Ranking nanobody variants against the CRISPR-associated protein Cas6/Cmx6

The surface this nanobody covered was a patch of beta strands, with hydrophobic side chains and accessible backbone, bordered by acidic loop residues and a helix. It belongs to the type I-MYXAN CRISPR-associated protein Cas6/Cmx6 from unclassified Betaproteobacteria. All structures and binding outcomes here were computed, not measured.

Target sequence: MTVGAAADSEYVDLAFALTGEPLPHDHSLALWDALVQAAPALAEDDSLAVLPVRAASAGEGRLVLQRHSRLLLRLAATQVDALLALCGRQIEIAGARVSLGDAKTRPLAHHATLYAHRVAAEQDDEAAFVRQATRDLERLGMRAEFIVGKRTLTRGPQGPLAGFSLMLADLAPRQSLALQASGLGAHRRLGFGIFVGHK

Starting nanobody: QVQLVESGGGVVQPGRSLRLSCAASGFYSHVVLLGWYRQAPGKQRELVASIGRLTGKTNYADSVKGRFTISRDNSKNTMYLQMNSLKPEDTAVYYCATKTLDSDGPFDYWGQGTQVTVSS

This is the structural model for those sequences.
């Protein structure tokens, strides 16, 4: 029968220990470039999302990596083994040398409220973005209401990329896991459209 | 930028009712939470009731449960507080407040307040 196809849709977060020199606050483009250089197969994984690194701010747009700092990649569980070669690697992110340590898989949990810090906007206009988000959610089979928040600009390969923060509430468990797995909008490899639990 | 204007305050006898309204202008679509606070003379400001803009889920202070009802009408960018069975202890300045997504604090925009006085 067709049992194997359902297993390919399970998503996880793969968390690497991360140590090294301070990063710029807007590091996602440089991070993606460094990851692809270290593991070129990443460029072929359509399911992959790269969460922005969270760390303590040291002022003036710098992030100081803490003992608990992690690099998180969200991807299909079937793709995790291919990325374990990144364990122990050193990479350079915008001139900062960092080391990837041990990796751990973290299962996704459903959350009734999900938040993305930025979702890529096709047009840098909030009304257009609301129409885009509505359309994209409907394509996922979702009619959830949402709240739009701050606009941001993030470095992209062809210049600044606009995004808006987005929160959804009252999600059913299947909707929550589906949105976390698929994300919303373009540039998930640059930290856009990646949903995490909110409250 | 959310601007909030309260109305509906006044002087009433114990046991009577008042309905407070809070009209919001500006970025209501960014509001995640709406609330009513009150401050009696010589007391700290306290949360009376809150309501989620999307979910409509409510929360009430124990002192007002069963007597007060918070609601909102998203089509009119307006929040309401129906206050029944008023007691002298409810005498206070009532403030509406909102929290927007990505704000730093629990509530980031406040009205100027409306006085409610319950006295014989």

Numbering runs sequentially along each chain, with no antibody scheme. Every edit was made in the binder, and each mutant was built on and compared with the current lead, initially the starting design.

The first mutant was p.Leu101His in CDR3, where leucine lay against target Tyr115, Ile147, Gly149 and Met167. It was a far poorer predicted binder. No reliable bound arrangement emerged, so the reason is an inference: a flat, polar ring probably fitted this largely hydrophobic patch badly.

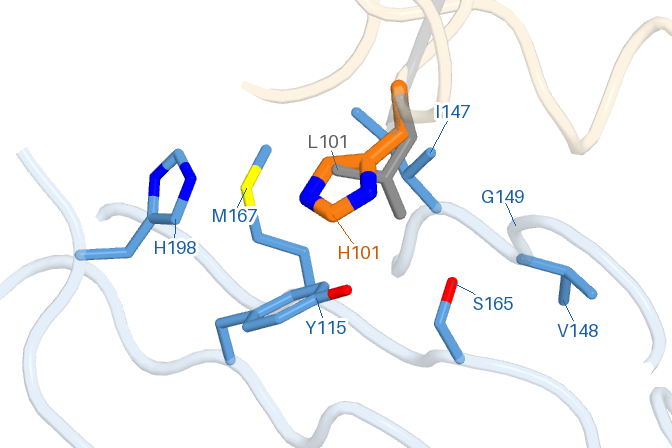
The p.Leu101His edit, with the old side chain in gray, the new one in orange and target residues, including Tyr115, Ile147 and Met167, in blue. Each close-up shows one of several predicted models, with close polar atoms joined by dashes; some don't hold up in repeat predictions, and the text doesn't count them.

In CDR1, p.Ser29Ile replaced a serine that only grazed target Glu126, Ile147 and Val148. This mutant ranked higher and became the current lead. Ile29 rested against target Val148, and their backbones formed a hydrogen bond. Elsewhere, binder Leu54 reached target Leu168, and framework Asn74 hydrogen-bonded to target Glu145. Isoleucine is hydrophobic and favors an extended backbone, which may have helped the loop settle along the target strand.

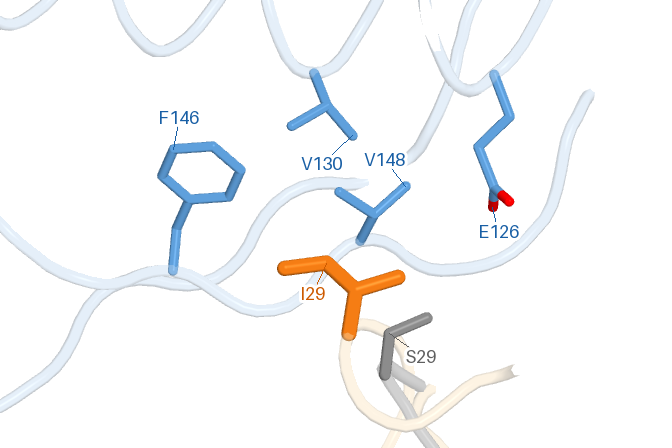
The p.Ser29Ile edit beside target Glu126, Val130, Phe146 and Val148.

Next came p.Asp102Leu in CDR3. The aspartate hydrogen-bonded to target Tyr115, Ser165 and the backbone of Lys150, and also leaned on that lysine. The edit was expected to reduce affinity. Leu102 merely touched target Gly149, and that contact apparently could not compensate for hydrogen bonds that a hydrocarbon side chain cannot make.

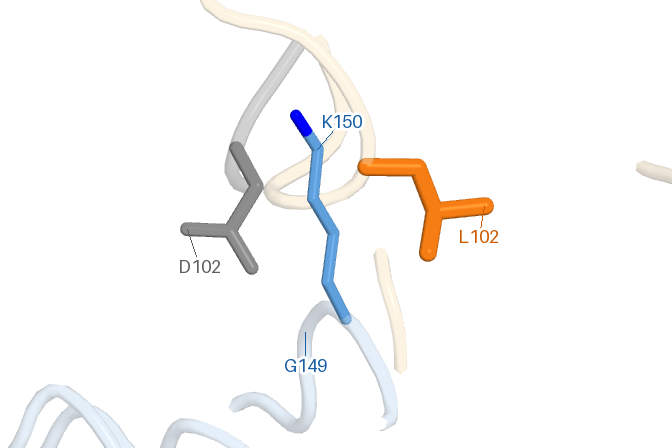
The p.Asp102Leu edit near target Gly149 and Lys150, with the old binder laid onto the new pose.

The p.Leu101Phe mutant put an aromatic ring in place of the leucine contacting target Tyr115, Ile147, Gly149 and Met167. It ranked far below the current lead and could not be placed on the target with confidence. Since phenylalanine is also hydrophobic, its size or shape was the likely difficulty.

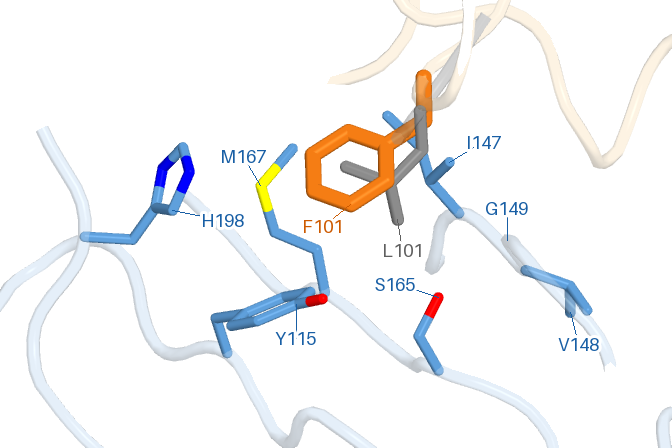
The p.Leu101Phe edit among target Tyr115, Ile147, Gly149 and Met167.

With p.Val31Met, a CDR1 valine that just brushed target Ile147 became longer and more flexible. The change was computed to be strongly unfavorable, and no dependable complex was obtained. So slight an original contact does not explain this, although valine may have supported the shape of the loop.

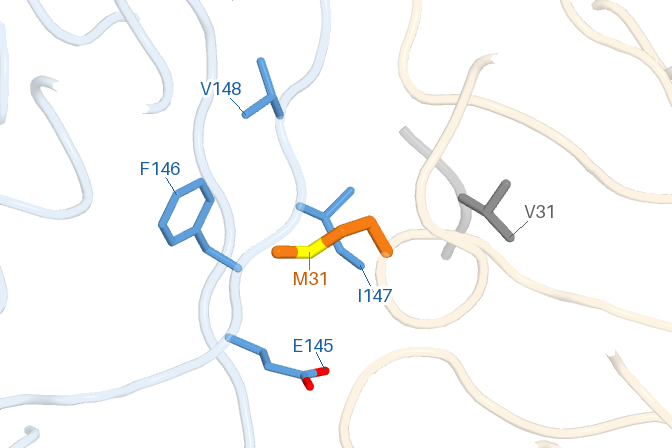
The p.Val31Met mutant laid onto the earlier pose, near target Glu145, Phe146, Ile147 and Val148.

In CDR2, p.Leu54Tyr changed a leucine nestled among target Glu145, Phe146, Ile147, Leu168 and Ala169. Predicted binding fell sharply, leaving no trustworthy pose to inspect. A site that surrounded leucine so closely may have lacked room for a rigid ring and its hydroxyl.

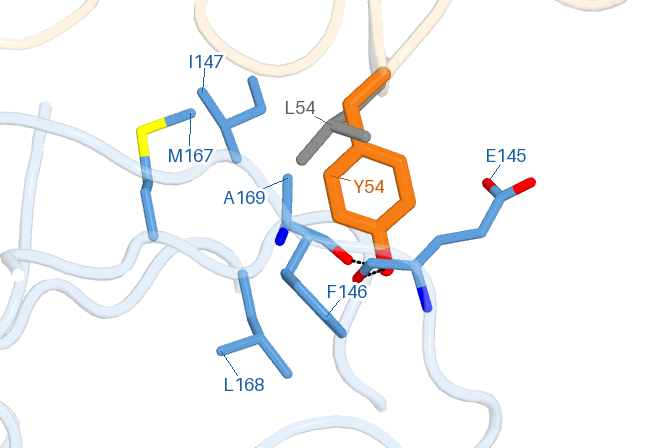
The p.Leu54Tyr edit with target Glu145, Phe146, Ile147, Leu168 and Ala169.

The p.Val31Leu mutant added one carbon to the CDR1 valine at the fringe of target Ile147. It was a much poorer predicted binder, and its placement was uncertain. Both leucine and methionine are longer than valine and lack its beta branch, suggesting that this position needed a compact side chain despite its minimal contact with the target.

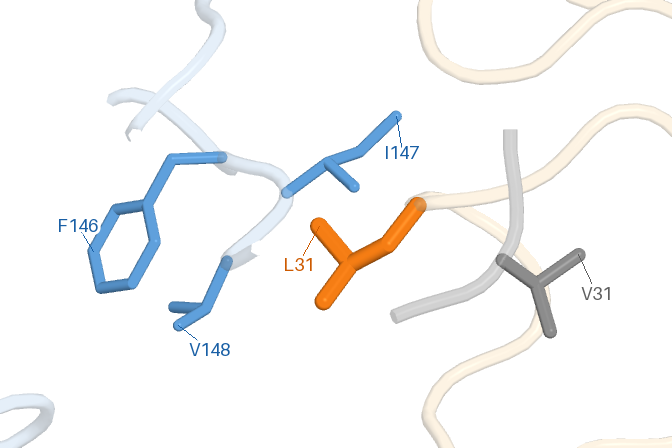
The p.Val31Leu mutant laid onto the earlier pose, beside target Phe146, Ile147 and Val148.

Back in CDR3, p.Leu101Tyr brought a ring with a hydrogen-bonding hydroxyl to leucine's place on target Tyr115, Ile147, Gly149 and Met167. This was predicted to be highly deleterious. No convincing complex resulted, which, alongside histidine and phenylalanine, pointed to a site poorly shaped for rings of any polarity.

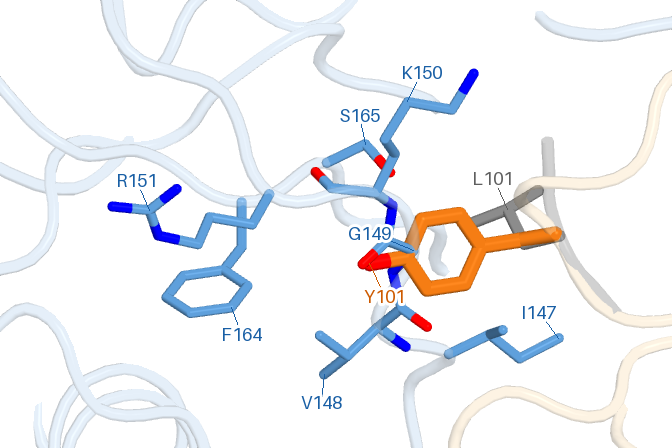
The p.Leu101Tyr mutant laid onto the earlier pose, near target Ile147, Gly149, Lys150 and Ser165.

The p.His30Phe edit replaced a CDR1 histidine that lay on target Val148 and hydrogen-bonded to its backbone and to target Glu126. The mutant ranked lower. Phe30 still touched both residues but made neither bond, and binder Ile29 lost its packing against target Val148. Histidine's ring nitrogens therefore seemed to provide something that aromatic bulk alone could not.

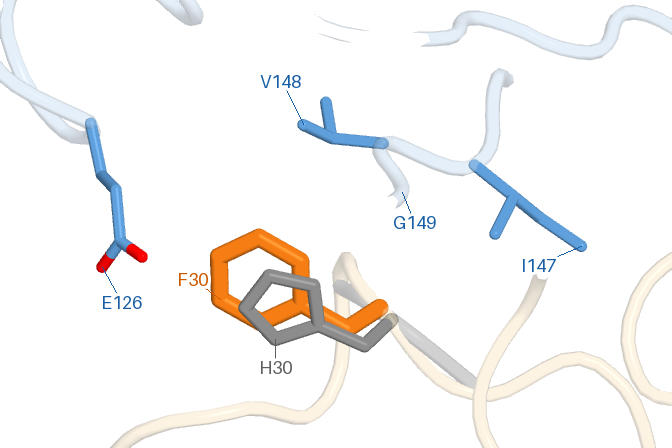
The p.His30Phe edit beside target Glu126, Ile147, Val148 and Gly149.

In p.Leu101Ile, the leucine on target Tyr115, Ile147, Gly149 and Met167 was exchanged for its isomer. The swap was expected to reduce affinity greatly. Ile101 kept those contacts except Gly149, which binder Asp102 now touched while losing its hydrogen bonds to target Tyr115 and Ser165. Moving the branch closer to the backbone probably shifted the loop enough to disturb the neighboring polar anchor.

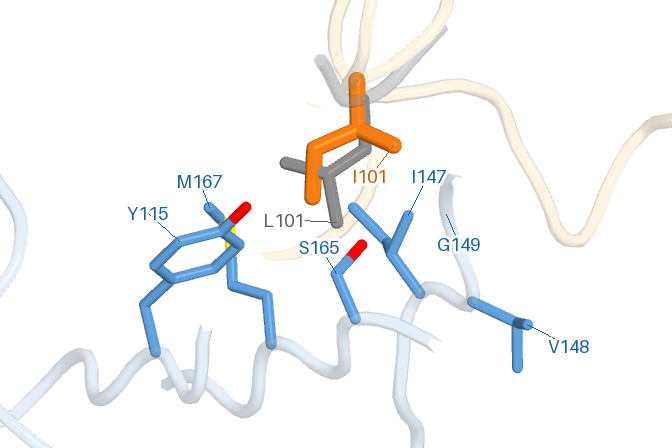
The p.Leu101Ile edit among target Tyr115, Ile147, Gly149, Ser165 and Met167.

The p.Asp102Gly mutant removed the side chain from the CDR3 residue bonded to target Tyr115, Ser165 and the Lys150 backbone. It ranked far lower, with no well-defined binding mode. Loss of the carboxylate was the likely cause, perhaps compounded by glycine's flexibility.

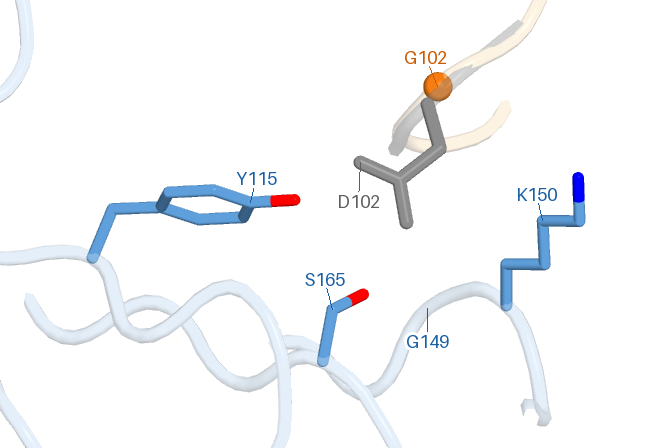
The p.Asp102Gly edit with target Tyr115, Gly149, Lys150 and Ser165.

At the same position, p.Asp102Ser offered a small hydroxyl to aspartate's target partners, Tyr115, Ser165 and Lys150. It was computed to be very unfavorable and gave no credible pose. Serine can hydrogen-bond, but it presumably lacked the reach and charge that let a carboxylate engage these groups together.

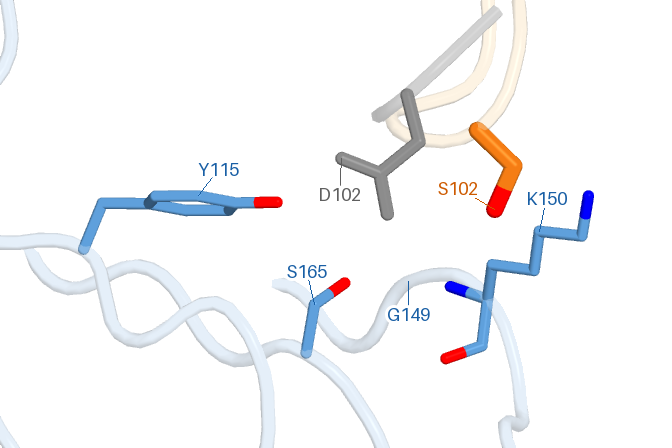
The p.Asp102Ser edit with target Tyr115, Gly149, Lys150 and Ser165.

In CDR1, p.Val32Asp put a charge where valine touched target Ile147 and Met167. The mutant was a better predicted binder and became the current lead, retaining Ile29. Asp32 kept only the Ile147 contact, while binder Ile29 gained one with target Val130. Binder Arg53 and Asn74 lost hydrogen bonds to the target's Phe146 backbone and Glu145, respectively, and binder Leu54 parted from target Leu168. These changes do not readily explain the gain.

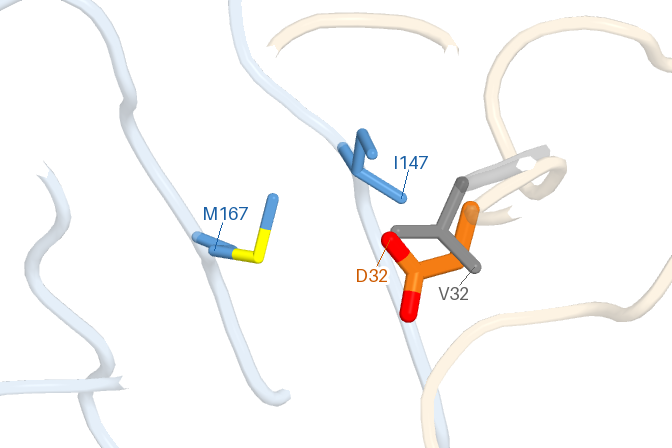
The p.Val32Asp edit beside target Ile147 and Met167.

The p.Ile29Trp edit enlarged the CDR1 residue that now rested on target Val130 and Val148 and shared a backbone hydrogen bond with the latter. It was predicted to be deleterious. Trp29 touched target Glu126 as well as both valines, but the backbone bond disappeared. The bulky indole may have held the loop away from the strand.

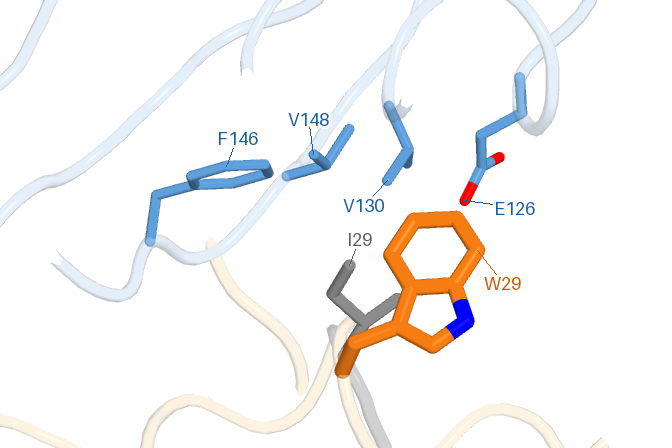
The p.Ile29Trp edit beside target Glu126, Val130, Phe146 and Val148.

In CDR2, p.Gly52Glu added an acidic side chain at a position with no consistent target contact. The edit was expected to enhance affinity, and it joined Ile29 and Asp32 in the current lead. Glu52 made no lasting contact either, but binder Arg53 gained a salt bridge to target Glu145 and recovered its bond to the target's Phe146 backbone. Binder Leu54 picked up target Met167, while binder Ile29 left target Val130. The benefit was plausibly indirect, through the positioning of CDR2.

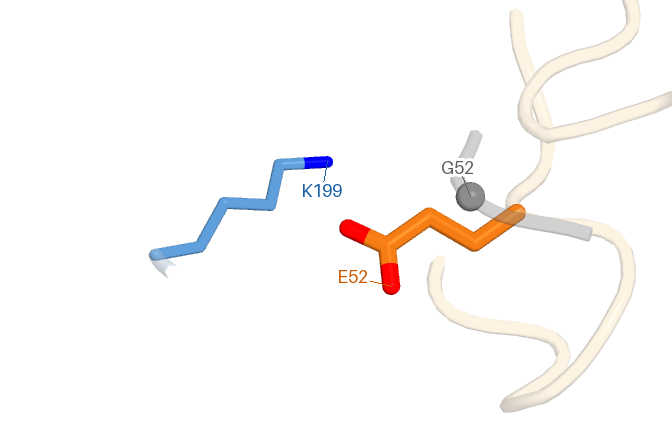
The p.Gly52Glu edit with target Lys199.

The p.Asp32Tyr mutant traded the CDR1 aspartate touching target Ile147 for a large aromatic residue. It was predicted to be about neutral, so the current lead kept Asp32. Tyr32 reached both target Ile147 and Met167, but binder Arg53 lost its salt bridge to target Glu145. These effects may have offset each other, and a negative charge at binder position 32 did not appear essential.

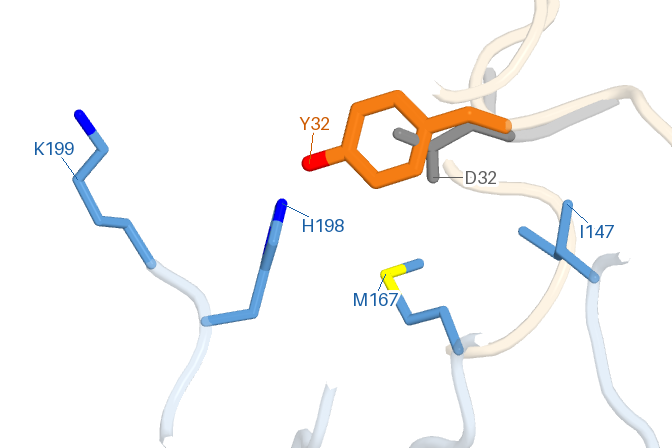
The p.Asp32Tyr edit near target Ile147, Met167, His198 and Lys199.

The best design overall carried p.Ser29Ile, p.Val32Asp and p.Gly52Glu. It ranked far above the start, and its interface was modelled with confidence.

Final nanobody: QVQLVESGGGVVQPGRSLRLSCAASGFYIHVDLLGWYRQAPGKQRELVASIERLTGKTNYADSVKGRFTISRDNSKNTMYLQMNSLKPEDTAVYYCATKTLDSDGPFDYWGQGTQVTVSS

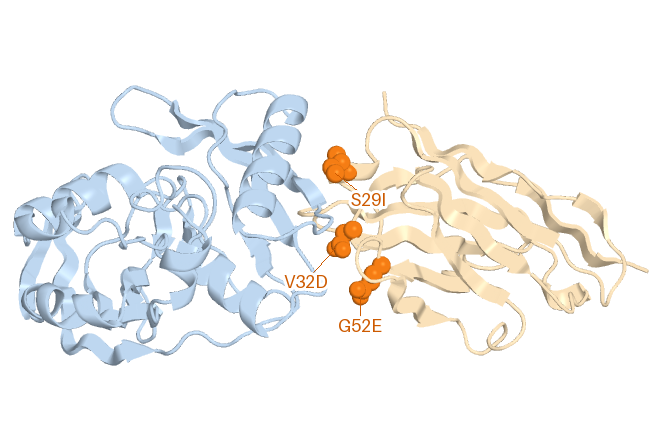
The final complex, with the target in pale blue, the binder in pale orange and the side chains that differ from the start as orange spheres.

Against this target, the predictions favored a binder that covered the patch around target Ile147 and Met167 with leucines at binder positions 54 and 101. Polar anchors surrounded them: binder Asp102 for target Tyr115, Ser165 and Lys150, binder His30 for target Glu126 and the Val148 backbone, and binder Arg53 for target Glu145 and the Phe146 backbone. Isoleucine suited binder position 29, where it combined packing with a backbone bond to target Val148.

Among the binder's supporting positions, the predictions preferred compact valine at 31 and glutamate over glycine at 52, and accepted either aspartate or tyrosine at 32. They argued against rings or beta branching at 101, tyrosine at 54, longer side chains at 31, tryptophan at 29, and giving up the histidine at 30 or the carboxylate at 102. Close shape matching and intact hydrogen bonds generally appeared to matter more than added hydrophobic bulk.